Binding a helical surface of the flagellar protein FliT

The surface covered in this exercise lay across neighbouring helices of FliT, a flagellar protein from the Bacteroidota/Chlorobiota group. Much of it consisted of leucines and other nonpolar side chains, with small residues making flatter stretches and charged residues scattered alongside. The binder was a helical miniprotein of 77 residues.

Target sequence: MLQTVLEIGTQLQEALHTGDLDTLANLVARRGELLACLQSMPRPLTPTDQWQHLAANVQEQHHTLMTQLRRMESDLSQRLSNLSRYQQARQRYADPKTPGQQILHHHVHG

Starting binder: SAEKIIRAIAKIGEGLIEKNYPDIDLDFMEIVLRILDKAVEAIEDPEEKKKGKKLIKEKRKEIKEARERNKIRRALQ

Predicted complex (target, then binder):
């Protein structure tokens, strides 16, 4: 069960990279169902080294996935903000007020 | 496409009422919903955009209620 969570987490990272939102949502649902199932199960009284290793990997992967999701959210927010600001500037003139703000691409690290 | 975005929103947290998702999963769902909310803003068809926005609002409410159930469950342990 823990190994399956890791496999789904790897597929989630691929979906995040390609931007496939439909696949992303499906994998989040599947991973969440497995984690809810694991939460309802009794924890082993004496967990094996393998179990402890897998659980640590799942926890680390979760942290990595959260970071990647936050980056995707931030990237999309920046793209929407840039589009709105560009459309507004085109209506008035092309002279930007703050040249430093032209480097908004520094927030997009693929 | 608008259909894929709306389907994705519907899939997030399927069974939120019937299942006991831990807070770490709800955290995941919230971030994904924020991403999908931004994707909904990009939908050109106003009827599909409105449908997406309504569904996002409903899912956020369900997640909030699930967090409250988790708080009560922890308090009873």
């Amino acid at each position: 069960m823990l190994q399956t969570v890791l496999e789904i987490g790897t597929q989630l990272q691929e979906a995040l990279h390609t931007g496939d939102l439909d696949t992303l949502a499906n994998l989040v649902a599947r991973r969440g169902e497995l984690l809810a199932c694991l939460q309802s199960m009794p924890r082993p009284l004496t967990p094996t080294d393998q179990w402890q290793h897998l659980a640590a990997n799942v926890q680390e992967q979760h942290h990595t996935l959260m970071t990647q999701l936050r980056r995707m959210e931030s990237d999309l927010s920046q793209r929407l903000s840039n589009l709105s600001r560009y459309q507004q500037a085109r209506q008035r003139y092309a002279d930007p007020k703050t040249p430093g703000q032209q480097i908004l691409h520094h927030h997009v690290h693929g | 496409s608008a259909e894929k975005i709306i389907r994705a929103i519907a899939k997030i947290g399927e069974g939120l009422i019937e299942k006991n998702y831990p807070d770490i999963d709800l955290d995941f769902m919230e971030i994904v919903l924020r991403i999908l909310d931004k994707a909904v803003e990009a939908i050109e068809d106003p009827e599909e955009k409105k449908k997406g926005k309504k569904l996002i609002k409903e899912k956020r409410k369900e997640i909030k209620e699930a967090r409250e159930r988790n708080k009560i469950r922890r308090a009873l342990q």

At the start, the binder's first helix laid K11 and I12 against the area around target A25, and the following loop reached toward target G32 and Q39. Its second helix set F28, I31, V32 and I35 around target L69. All structures and outcomes described here were computed, by predicting each complex and assessing its interface, and none was measured. Each design made one change to the best binder so far, called the reference, and was compared with it.

The first design, D27W, was predicted to bind more weakly than the starting binder. The aspartate, in the second helix, had only grazed target M66, whereas the tryptophan packed against it. An aromatic ring on a methionine is often a favourable pairing, so the contacts did not explain the loss.

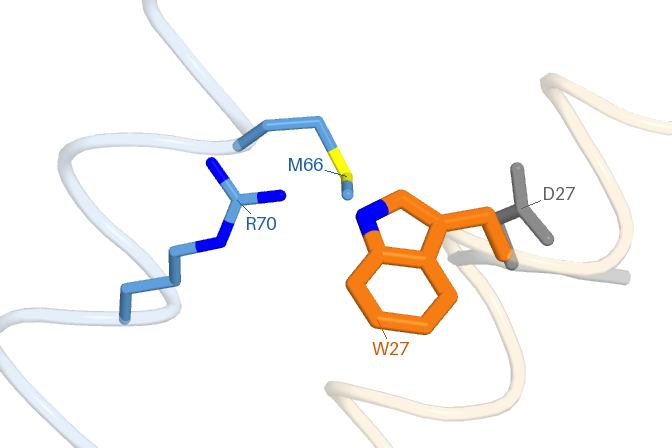
D27W beside target M66 and R70, with the old side chain in gray, the new one in orange and target residues in blue. Only one of the repeated predictions is pictured each time, with dashes for its possible hydrogen bonds; some don't hold up in repeat predictions, and the text doesn't count them.

D25L, near the start of the same helix, left the modelled interface about as good as before. The aspartate had rested on target L35, and the leucine rested on target G32 instead. Removing the charge and trading one packing partner for another apparently brought no net benefit.

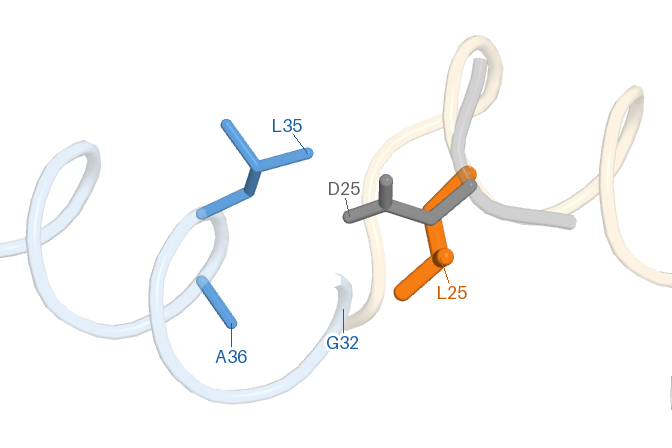
D25L with target G32, L35 and A36.

In the first helix, R7Q made little difference to predicted binding. The arginine had formed a salt bridge with target D22, which the glutamine hardly reached. That pair probably contributed little, as often happens when water competes for both charges.

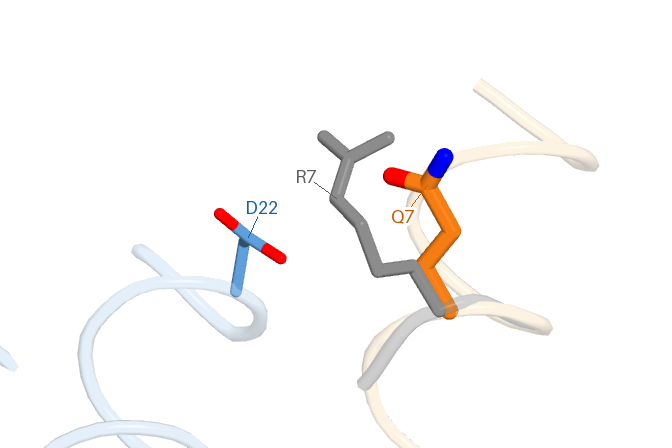
R7Q next to target D22.

With R34P, the modelled interface deteriorated sharply. The arginine, in the second helix, had lain against target E73 and formed a salt bridge with it, while the proline variant could not be placed reliably on the target. Proline lacks the backbone NH needed for helical hydrogen bonding, so it may have disrupted the helix as well as removing the charge pair.

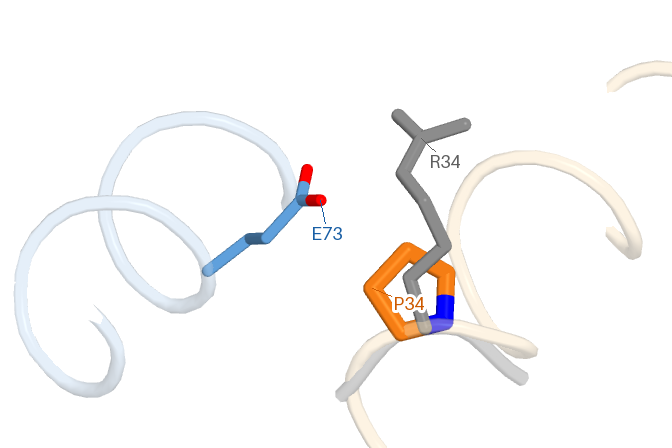
R34P laid onto the earlier design's pose, with target E73.

V32N weakened predicted binding. Both the valine and the asparagine packed from the second helix onto target L69, so the contact survived while its chemistry changed. A leucine side chain offers an amide no hydrogen bonds to replace those it makes with water, which probably made asparagine the poorer partner.

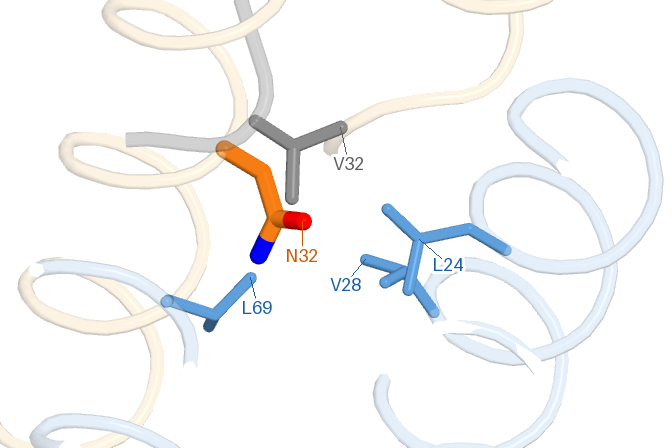
V32N among target L24, V28 and L69.

The next design, R34M, was predicted to bind more weakly. Methionine still lay against target E73 but could not form the arginine's salt bridge. Since methionine suits helices well, this was a cleaner indication than the proline that the charge pair mattered here, unlike the one at binder position 7.

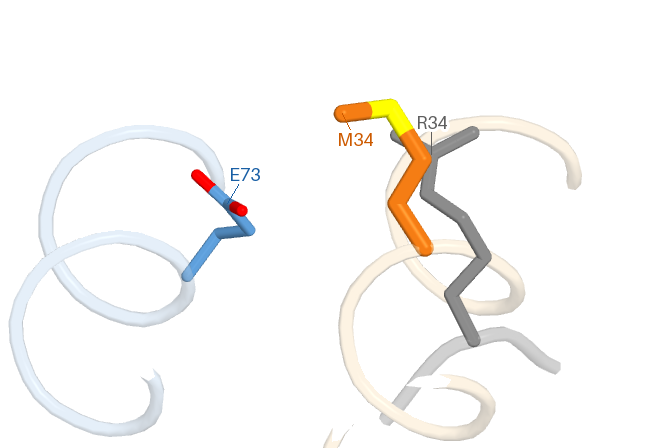
R34M beside target E73.

I35K caused a large drop in predicted binding. The isoleucine had sat on the second helix among target L69, M72, E73 and L76, and the lysine variant had no dependable bound arrangement. Despite the nearby glutamate, this patch was mostly nonpolar, and a long, charged side chain was probably costly to bury there.

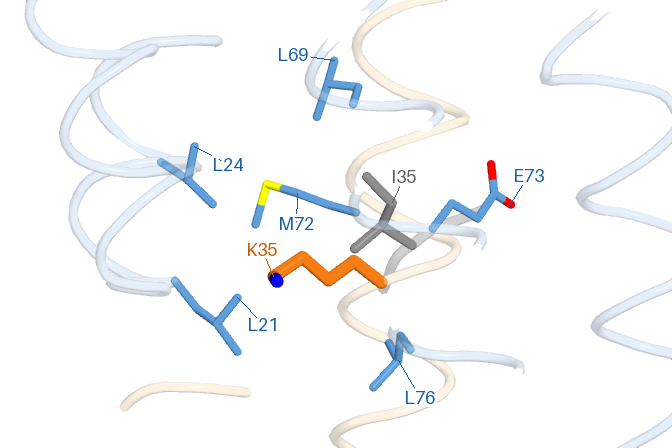
I35K with target L21, L24, L69, M72, E73 and L76.

I24F improved the modelled interface, and this design replaced the starting binder as the reference. At the beginning of the second helix, the isoleucine had scarcely reached target H62. The phenylalanine packed against target L35 and H62, with a backbone hydrogen bond to the histidine, and binder K11 gained contact with target A29. The larger ring seemed to fill space that isoleucine had left open.

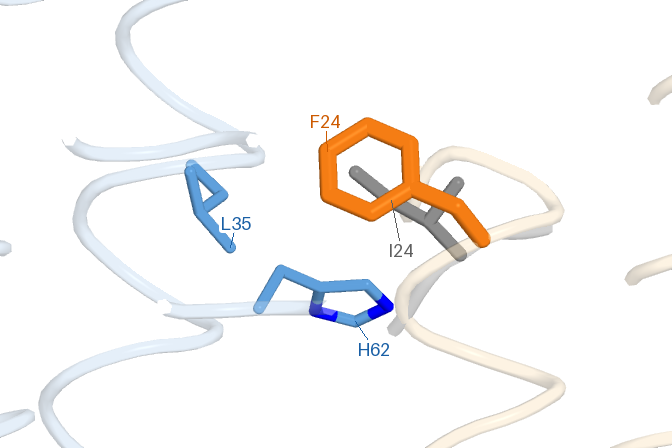
I24F with target L35 and H62.

On that background, I35M was predicted to bind more weakly. Methionine kept the isoleucine's contacts with target L69, M72 and E73 and also reached target L21 and L76. Elsewhere, binder K19, D25 and I31 gained contacts, but binder K38 lost its packing on target E73 and L76, and binder K11 left target A29. The longer, more flexible side chain may have shifted the fit, so touching more residues did not help.

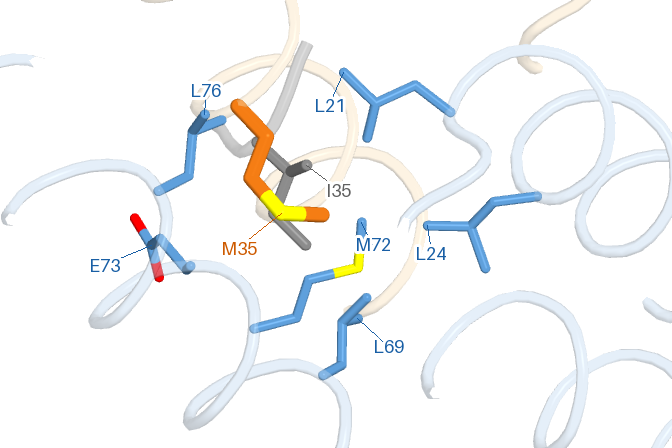
I35M surrounded by target L21, L24, L69, M72, E73 and L76.

In the binder's loop, Y21I made the modelled interface deteriorate. The tyrosine had covered target G32 and A36, while isoleucine retained only G32. Such small residues leave a flat patch on a helix, which a broad ring probably covered better. New contacts nearby, including a salt bridge from binder D25 to target R31, evidently did not compensate.

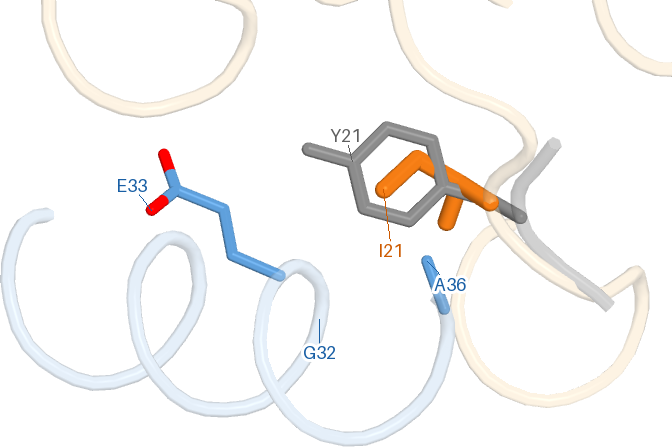
Y21I near target G32, E33 and A36.

L36Q was predicted to bind far more weakly. The leucine, in the second helix, had packed against target L21, whereas glutamine only brushed target L21 and A25. Binder I12 also lost its contact with target V28. A polar group here seemed to loosen a nonpolar cluster involving both the first and second binder helices.

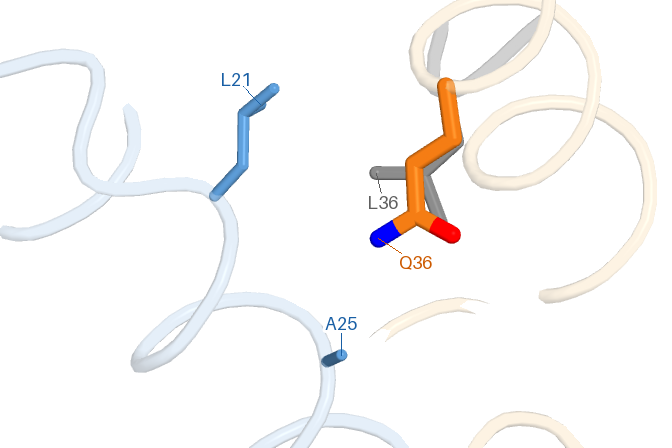
L36Q with target L21 and A25.

F24Y left predicted binding essentially unchanged, and phenylalanine was retained. Tyrosine packed on the same target residues, L35 and H62, although the backbone hydrogen bond was absent. This suggested that the aromatic ring was the useful feature and that the hydroxyl added little.

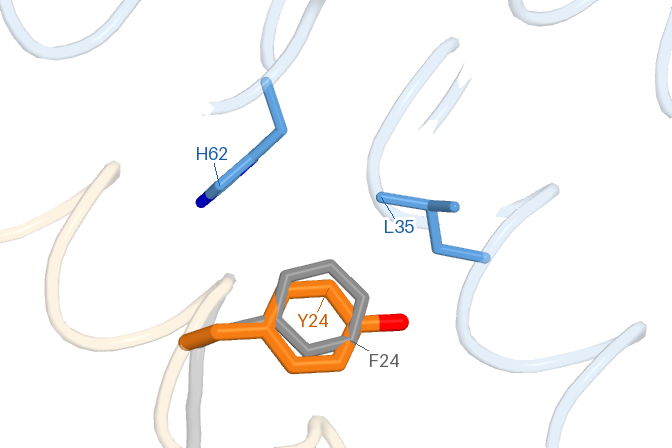
F24Y beside target L35 and H62.

After I12W, in the first helix, the modelled interface deteriorated greatly. Tryptophan touched target A25 and V28, as isoleucine had, but binder F24 lost target L35, binder K11 lost target A29, and binder K38 lost target L80. Although binder K19 gained packing on target E33, losses so widely spread suggested that the bulky ring had pushed the binder out of position.

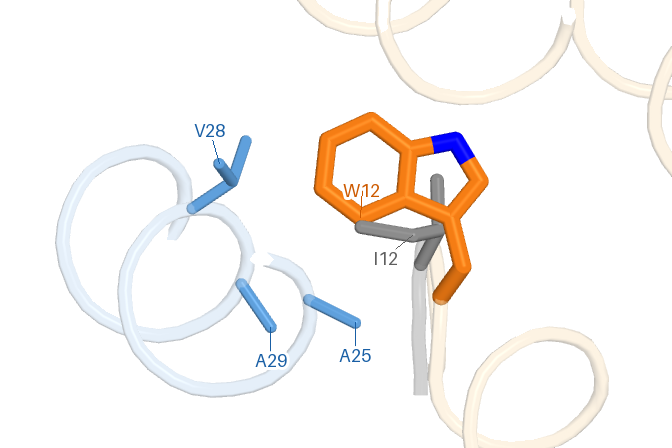
I12W with target A25, V28 and A29.

D25Q was predicted to bind much more tightly and became the reference, with F24 carried along. Where aspartate had simply rested on target L35, glutamine packed against target R31, G32 and L35 and formed hydrogen bonds to R31 and the backbone of target V28. Binder P22 and F24 gained packing on target L35 and V58, respectively, while binder K11 left target A29. Leucine at this position had made no difference in the starting binder, so losing the charge was unlikely to be the whole explanation. Glutamine's reach and its ability to both donate and accept hydrogen bonds probably mattered more.

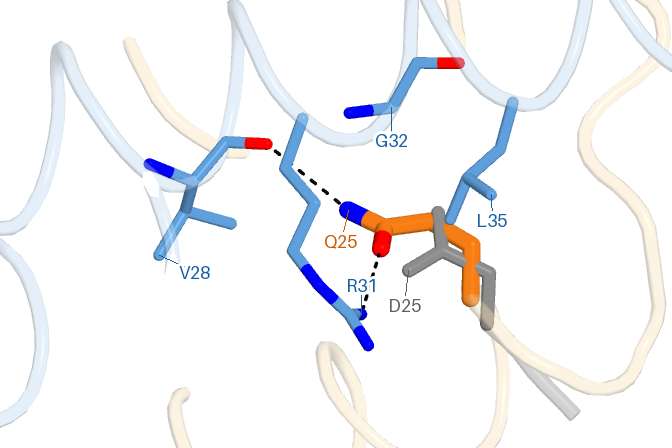
D25Q among target V28, R31, G32 and L35.

With D27E, the modelled interface was about level with the reference, and the change was not kept. Aspartate had made only glancing contact with target M66, while the longer glutamate packed on target H62 and M66 and formed a hydrogen bond to the histidine. The cost of ordering and partly dehydrating a charged side chain may have offset these additions.

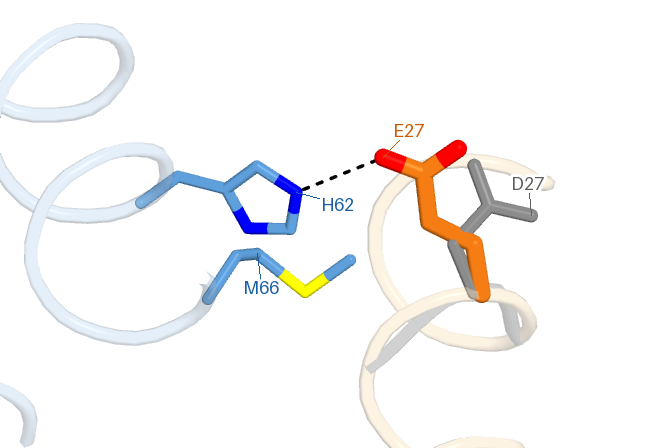
D27E with target H62 and M66.

I35V tightened predicted binding and joined F24 and Q25 in the reference. Valine, one carbon smaller, kept the contacts with target L69, M72 and E73. Binder F28 gained packing on target R31, although binder R34 came close to the like charge of target R70. Taken with the lysine and methionine results, this suggested that a compact nonpolar residue let the helix settle best against the target.

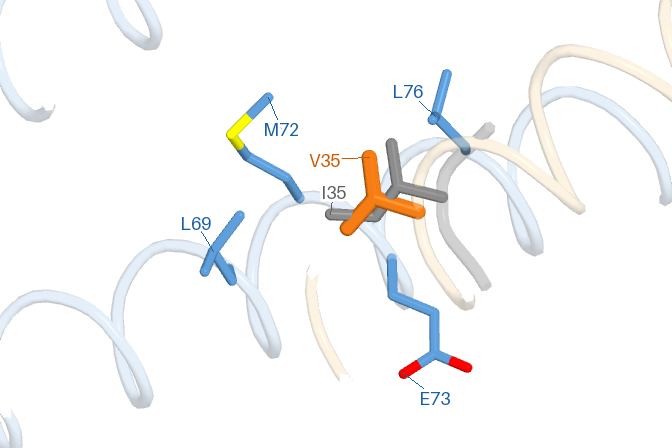
I35V beside target L69, M72, E73 and L76.

D27E was then tried in the valine-containing reference and had no appreciable effect on predicted binding. This time the glutamate only skimmed target H62 and M66, much as aspartate had skimmed M66. The earlier hydrogen bond did not recur, which suggested that it had been a marginal interaction.

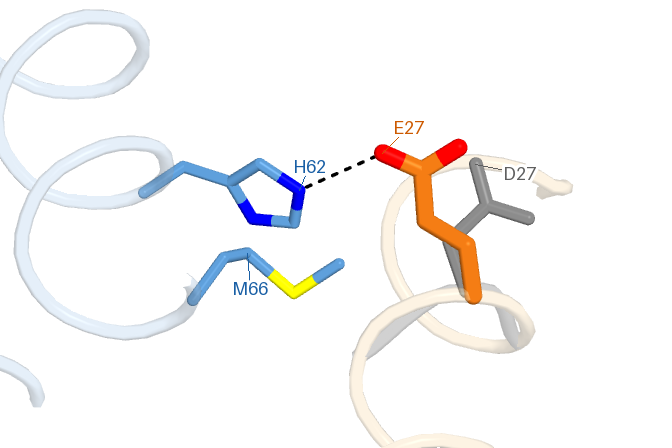
D27E in the valine-containing binder, with target H62 and M66.

The loop change N20R neither improved nor worsened the modelled interface to any clear degree, so asparagine stayed. Both residues made a backbone hydrogen bond to target Q39. An interaction through the main chain can survive a very different side chain, which probably explained the tolerance.

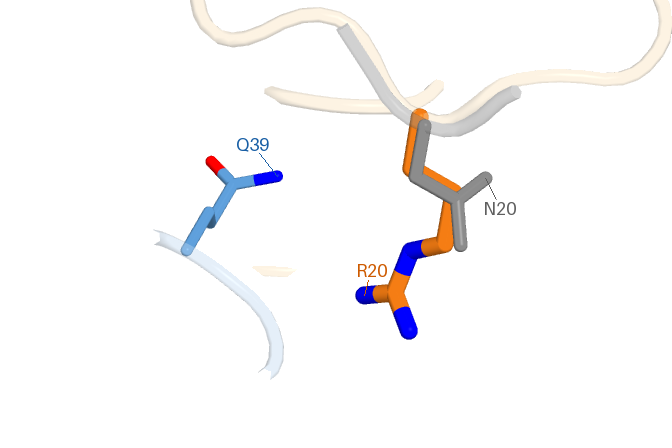
N20R next to target Q39.

I31Q was predicted to bind about as tightly as the reference and was not adopted. Glutamine preserved the isoleucine's packing from the second helix onto target M66, L69 and R70 and added a hydrogen bond to target E73. Binder R34 also no longer sat close to target R70. These gains may have been balanced by the cost of placing a polar group against nonpolar neighbours.

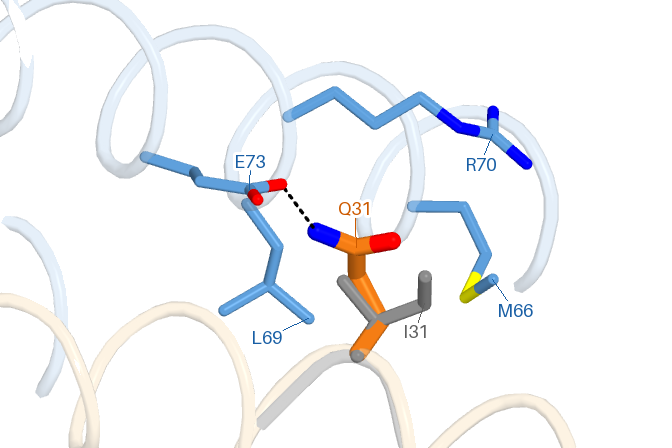
I31Q with target M66, L69, R70 and E73.

The best design overall was I24F+D25Q+I35V. It had a confidently modelled interface and was predicted to bind much more tightly than the starting binder.

Final sequence: SAEKIIRAIAKIGEGLIEKNYPDFQLDFMEIVLRVLDKAVEAIEDPEEKKKGKKLIKEKRKEIKEARERNKIRRALQ

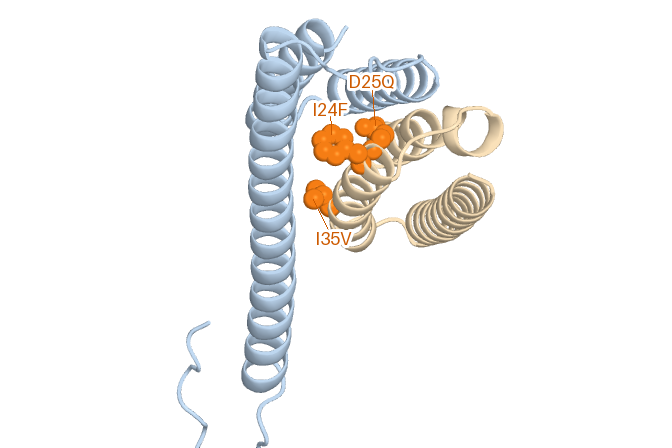
The whole final complex, with the target in pale blue, the binder in pale orange and the side chains of I24F+D25Q+I35V as orange spheres.

For this surface of FliT, the predictions favoured an interface carried mainly by the binder's second helix. They preferred an aromatic ring at binder position 24, against target L35 and H62, and glutamine at position 25, hydrogen bonding to target R31 and the backbone of target V28. Binder F28 lay in a broad, mostly nonpolar patch, although no change tested it. Farther along, the favoured binder residues were valines at 32 and 35 against target L69, arginine at 34 paired with target E73, and leucine at 36, which had packed on target L21 in the starting complex. Outside that helix, binder I12 suited the area around target A25 and V28, and the ring of binder Y21 suited the flat patch at target G32.

Binder positions 7, 20 and 31 tolerated the polar replacements tried, and position 27 accepted either acidic residue, without predicted gain. The changes to avoid, according to these models, were polar or charged side chains at binder positions 32, 35 and 36, a longer side chain at 35, tryptophan at 12 or 27, loss of the ring at 21, and replacement of the arginine at 34, above all by proline.